The target is the cathepsin L-like proteinase of the liver fluke Fasciola hepatica. Its binding site here offers a pair of methionines, a cluster of aromatic side chains and a polar loop.

Target sequence: AVPDKIDWRESGYVTEVKDQGNCGSCWAFSTTGTMEGQYMKNERTSISFSEQQLVDCSGPWGNNGCSGGLMENAYQYLKQFGLETESSYPYTAVEGQCRYNKQLGVAKVTGYYTVHSGSEVELKNLVGARRPAAVAVDVESDFMMYRSGIYQSQTCSPLRVNHAVLAVGYGTQGGTDYWIVKNSWGTYWGERGYIRMARNRGNMCGIASLASLPMVARFP

Starting binder, a helical miniprotein of 66 residues: SRRERLEEWFESMSDEDLDNLKAQIEEGSLEAFYALSRENKRKFFEFAREDSEELVRVFREFRRRR

A model of the two together, with the target as the first chain:
């Protein structure tokens, strides 16, 4: 049984809000976000992981750099290679040559959890029991214009996910359940870089359609 | 006024960024959104935070006149 509400930002499992810039690398930011939560859980050390390494190096595992990718493909890459920190492999928002240095790798993936597609109950259990989870949502213009409050969309589709983000918690306000979601568009968007999205409203925007959470260990 | 600030901003944008903003607003295009300069993305968020309906309305009026 998980709590009725949780916000992992309050317990140190979530790093600062980042900004992907002109690169379609949301999948990398979703990956590093869930990895950061797992690393804090297992190692009790706050660390910020490199999205640029994932952009530059995980192509052979099916990702397409600034043109898209999947968090699960990044997990497969990380089964073989250690993920470096933001400081050792900084973010440039452009695809570059892989500059991975194995001596600077910090964390690896040994497996990952998923939920049945659309199951917000399973997503709640995953987030509540295991920390922030990587998720995908369908982003439309109203999402891009989101300012504050609980987002309830009439236009997004649970069948058309196109943007990767991080579920860092959940709760209820005024009878409306919500997810707490970390985006990667800087702090000027939304609630200082976050969005609260309606929860238990028919898998709104597909938030439970492609959820995952990696099993993380120290590298090597 | 905010309307004047919006029109000034739109006039400062390249034709390419105006087309990208159109696709973002009308179609929800993430590709177009990522193609906007960092400063134009920030201005978009600033104006949308103030009044997203006015942003869309003034933008559509601006494009019709051009």

Every structure and binding outcome here comes from computation, not experiment. Each design mutates the parent sequence, the best binder so far, and its mutations carry forward only where stated.

## Design 1

What happens with G28→F and R49→Q?

Result: The pair is predicted to destabilize the complex greatly, leaving no reliable pose. Binder R49 lay against target R147 and hydrogen-bonded to the backbone of target Y188 and G190. Glutamine may not reach as far, or phenylalanine may strain the binder's loop.

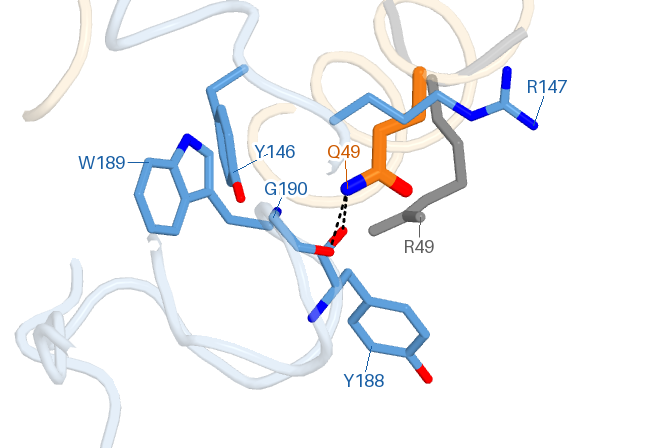
R49→Q near target R147, Y188 and G190, with the old side chain gray, the new orange and target residues blue. In every panel, a dashed line is a polar contact in that particular model; some don't hold up in repeat predictions, and the text doesn't count them.

## Design 2

How do F33→L and K41→R fare?

Result: They are predicted to stabilize the complex and join the parent sequence. Binder L33 keeps phenylalanine's contact with target W185 and adds M144, perhaps fitting this hydrophobic surface better. Binder R41 rests on target G21, whereas lysine hydrogen-bonded to target N22.

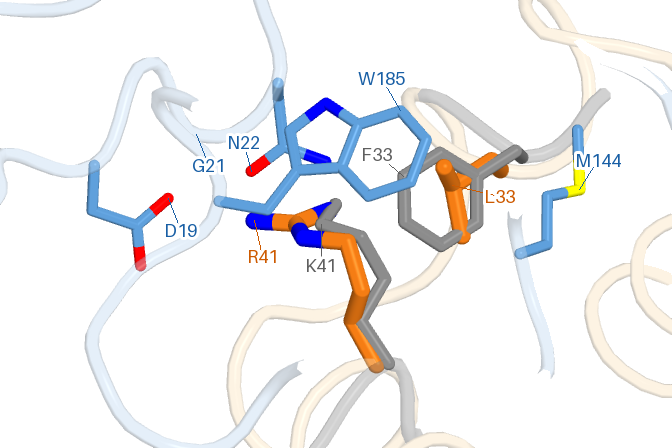
F33→L and K41→R with target G21, N22, M144 and W185.

## Design 3

What does removing a charge with D51→N do?

Result: Strong destabilization is predicted. Neither side chain in this binder loop holds a target contact. Elsewhere, binder I25 and L30 let go of target S141 and V139 while other contacts form, but none of this clearly explains so large an effect.

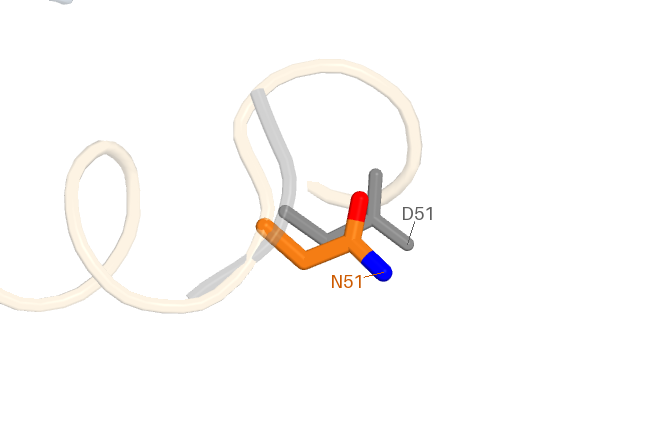
D51→N, with no target residue close enough to draw.

## Design 4

What if R41→K restores the original lysine?

Result: The reversal is predicted to destabilize the complex. Lysine trades packing against target G21 for a hydrogen bond to its backbone, and binder Y34 and L36 lose their backbone bonds to target N22. Arginine thus appears to contribute to the gain in design 2.

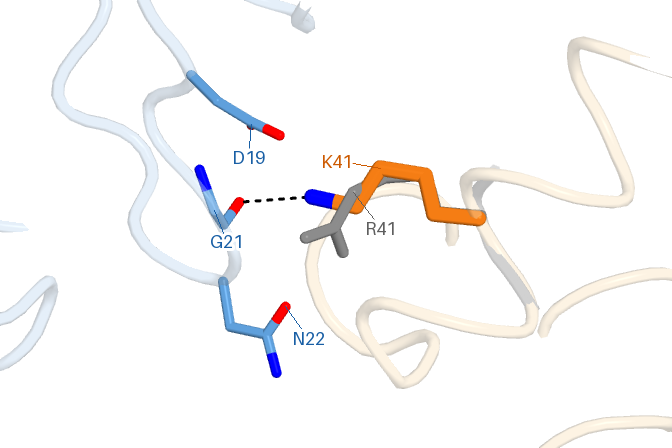
R41→K beside target D19, G21 and N22.

## Design 5

And D51→N together with S52→A?

Result: The complex is predicted to be severely destabilized, and the binder cannot be placed with confidence. Binder S52 touched target M145, but D51→N was already damaging alone, so alanine need not be at fault.

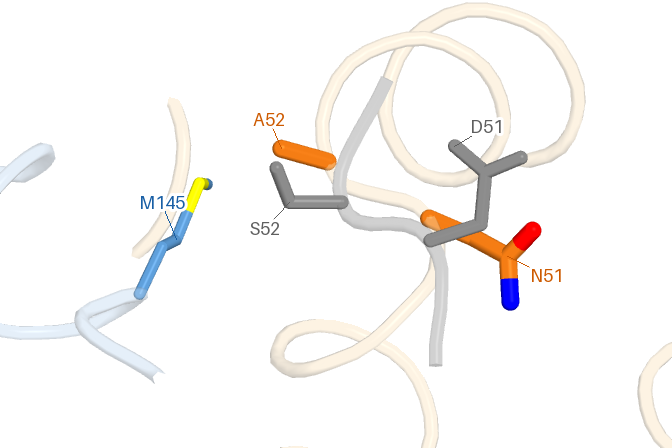
S52→A and D51→N with target M145.

## Design 6

What follows from Y34→T and R41→H?

Result: The prediction is major destabilization, with an uncertain binding mode. Binder Y34 hydrogen-bonded to target Q20, H163 and W185, while binder R41 leaned on target G21. Shortening both side chains may loosen the hold on the polar loop.

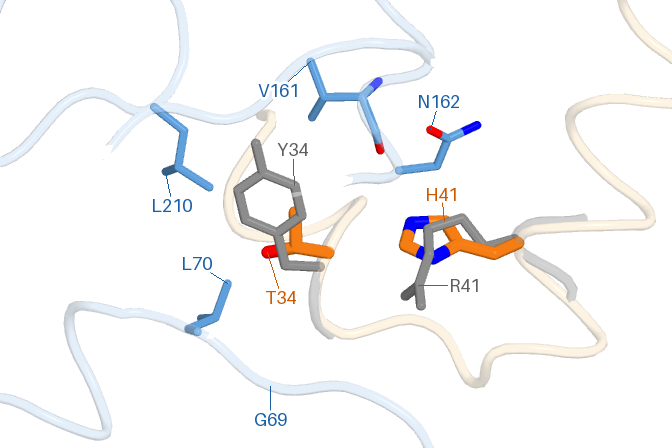
Y34→T and R41→H, with the old binder laid onto the new pose, near target L70, V161 and N162.

## Design 7

How does Y34→L behave alone?

Result: Predicted stability is about unchanged. Leucine gives up tyrosine's hydrogen bonds but still presses against target Q20 and W185, suggesting that packing supplies much of this position's value.

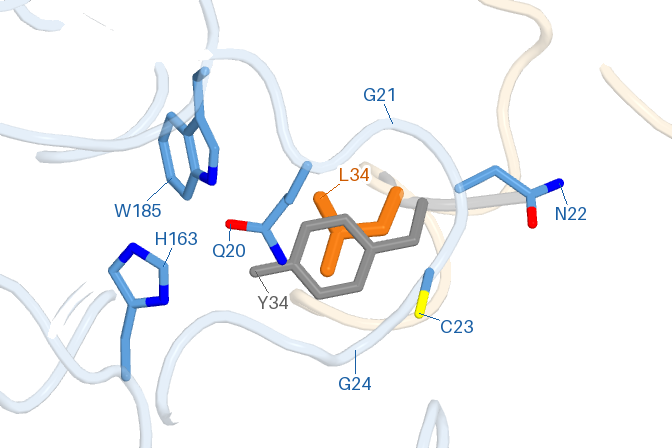
Y34→L among target Q20, H163 and W185.

## Design 8

What do two alanines, Q24→A and S52→A, do?

Result: Together they are predicted to stabilize the complex, and both enter the parent sequence. Binder position 24 loses its backbone bond to target S141, while binder A52 stays against target M145, and binder R49 gains target W189. Alanine favors helices and suits a methionine neighbor, but neither mutation can be credited separately.

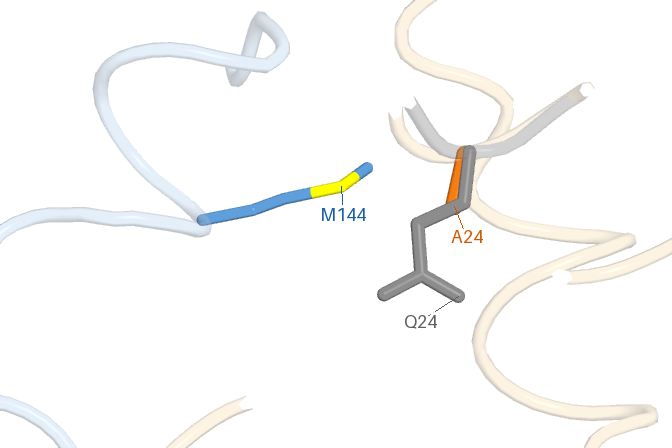
Q24→A near target M144.

## Design 9

Where do I25→S and R42→Y lead?

Result: Little change in stability is predicted. Binder position 25 bonds to target S141 through its backbone, which serine preserves. Binder Y42 keeps contact with target Y188 and adds a hydrogen bond to target D19, possibly offset by contacts lost at binder E46 and R49.

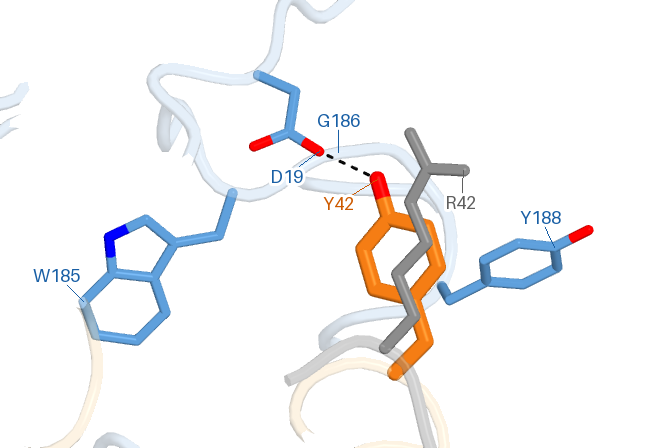
R42→Y with target D19 and Y188.

## Design 10

What about E31→Q with R41→K?

Result: This combination is predicted to destabilize the complex. Binder position 31 has no lasting target contact either way. Lysine retains the hydrogen bond to the backbone of target G21 but loses arginine's packing there, echoing design 4.

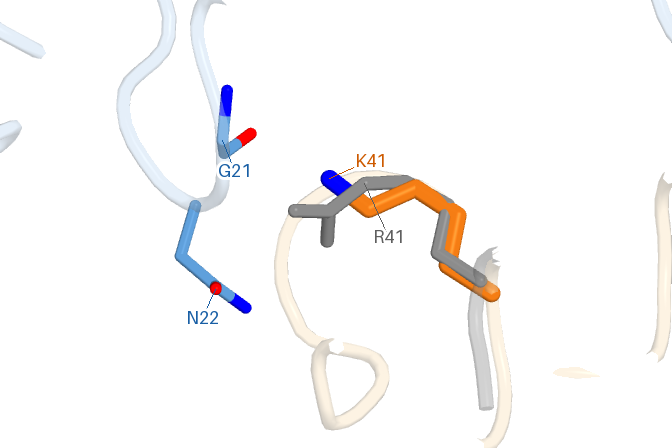
R41→K beside target G21 and N22.

## Design 11

How does the complex respond to Y34→H and V56→I?

Result: It is predicted to be sharply destabilized. Histidine keeps a hydrogen bond to target Q20 and adds one to G21, but loses those to H163 and W185. Isoleucine, like valine, meets target M145, yet binder F44 loses target M144, which may reflect crowding.

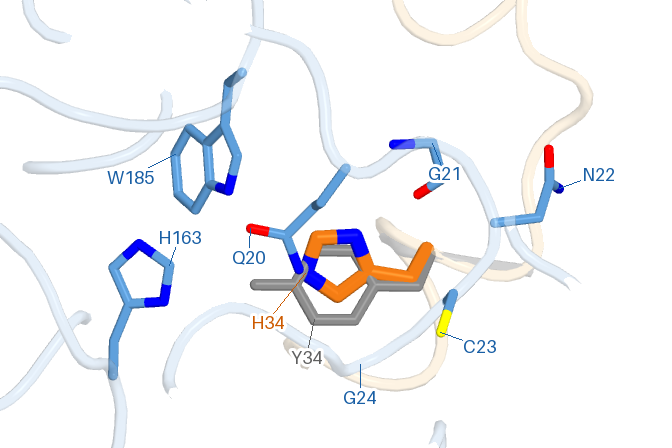
Y34→H among target Q20, G21, H163 and W185.

## Design 12

What comes of enlarging two side chains, A48→I and A52→I?

Result: A large destabilization is predicted. Both isoleucines keep the alanines' contact with target M145 and reach R147, but binder F44 loses both target methionines. The added bulk plausibly wedges the surfaces apart.

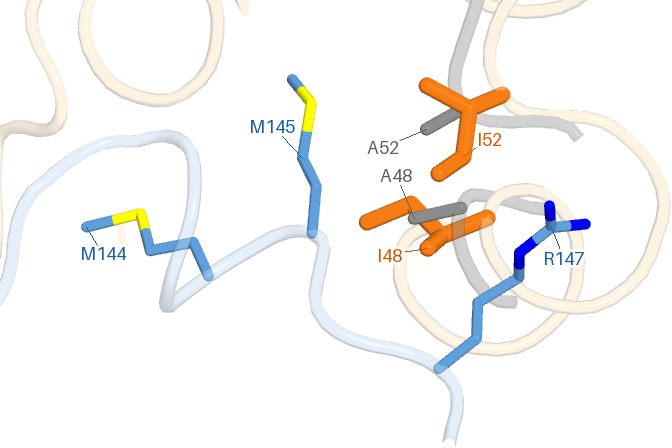
A48→I and A52→I with target M144, M145 and R147.

## Design 13

What if Y34→H comes with E7→D?

Result: These mutations are predicted to destabilize the complex slightly. Binder position 7 makes no steady target contact, and histidine again lacks tyrosine's bonds to target H163 and W185. The milder loss suggests that V56→I, alone or combined with histidine, drives much of the drop in design 11.

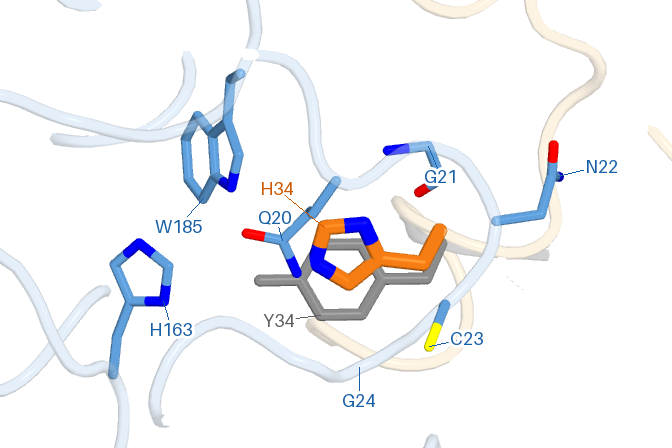
Y34→H near target Q20, N22, H163 and W185.

## Design 14

How does R41→K fare alongside R38→G?

Result: The complex is predicted to be about as stable as before. Binder position 38 only grazes the target with either residue. Lysine again loses packing on target G21 but now forms a salt bridge with target D19. That bridge, or the removal of binder R38, may compensate.

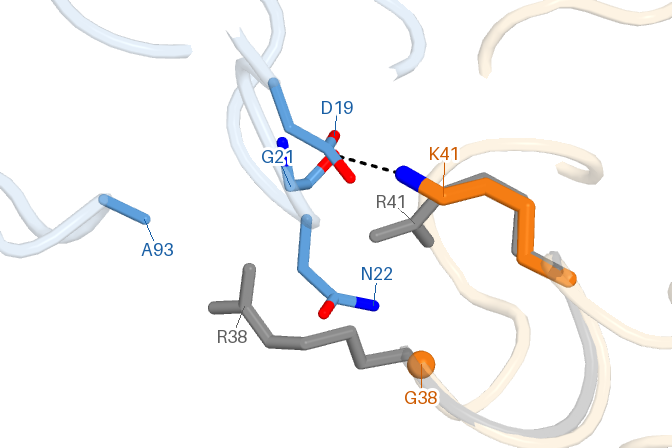
R41→K and R38→G near target D19, G21 and N22.

## Design 15

What does R38→N do by itself?

Result: It is predicted to stabilize the complex slightly and becomes part of the parent sequence. Arginine skimmed target D19, G21 and N22, and asparagine skims only the latter two. Such faint contacts do not explain the gain.

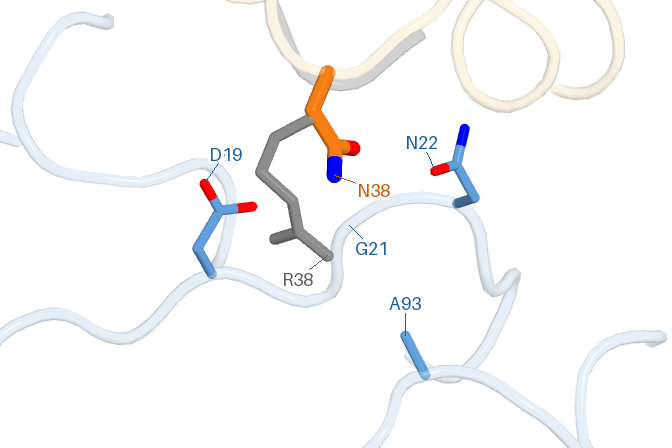
R38→N near target D19, G21 and N22.

## Design 16

What is the effect of S29→W with N38→S?

Result: A small destabilization is predicted. Despite its size, tryptophan merely brushes target M144, as serine did, and binder S38 hardly reaches target N22. Binder Y34 loses its hydrogen bond to target W185, perhaps outweighing new backbone bonds to target S141.

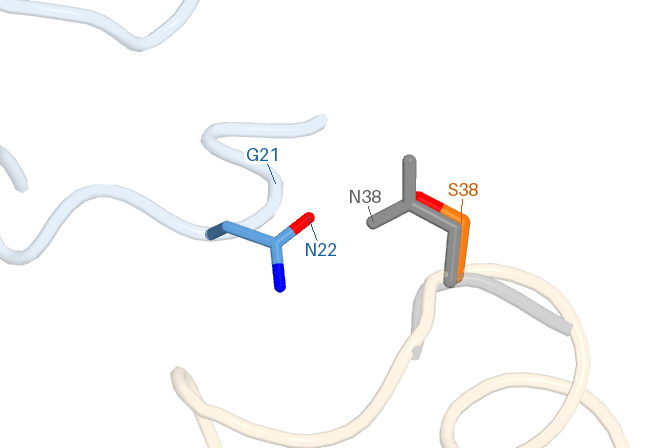
N38→S beside target G21 and N22.

## Design 17

What changes with E7→V and K43→R?

Result: Predicted stability stays roughly level. Neither binder position engages the target consistently, before or after mutation, which probably explains the tolerance.

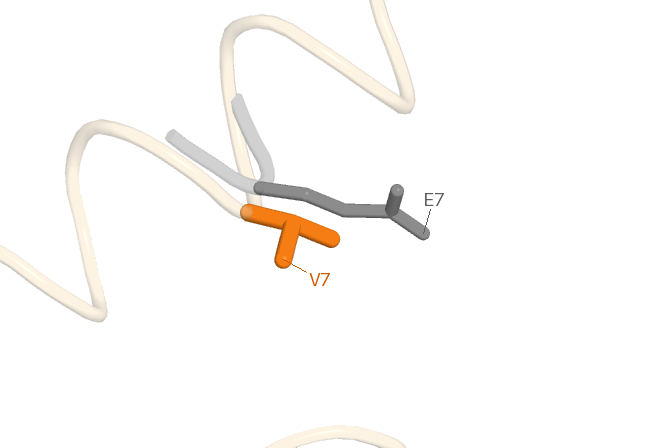
E7→V, with no target residue within drawing range.

## What the target wants

Design 15 is the best overall, carrying Q24→A, F33→L, R38→N, K41→R and S52→A. Together these mutations are predicted to stabilize the complex greatly relative to the start, and the interface is modelled with confidence.

Final sequence: SRRERLEEWFESMSDEDLDNLKAAIEEGSLEALYALSNENRRKFFEFAREDAEELVRVFREFRRRR

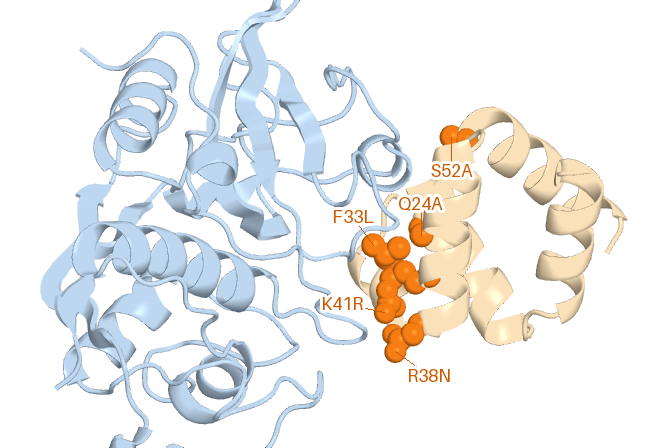
The final complex, with the target pale blue, the binder pale orange and side chains that differ from the start as orange spheres.

The predictions favor a hydrophobic center: binder L30 and L33 against target M144 and W185, binder F44 across both methionines, and binder F45 against target W185, Y188 and W189. Binder L30, F44 and F45 are never mutated, so their importance is inferred from contacts. Around target M145, the predictions prefer compact side chains, with alanine at binder positions 48 and 52 and valine at 56.

At the polar loop, they favor tyrosine or leucine at binder position 34 to cover target Q20 and W185, arginine at binder position 41 against target G21, and, slightly, asparagine at binder position 38. Binder R49 lies along target R147, while the backbones of binder I25 and L36 bond to target S141 and N22, respectively.

The predictions argue against D51→N, even though it makes no steady target contact. They also disfavor isoleucines around target M145, threonine or histidine at binder position 34, and G28→F with R49→Q, although these warnings rest on paired mutations.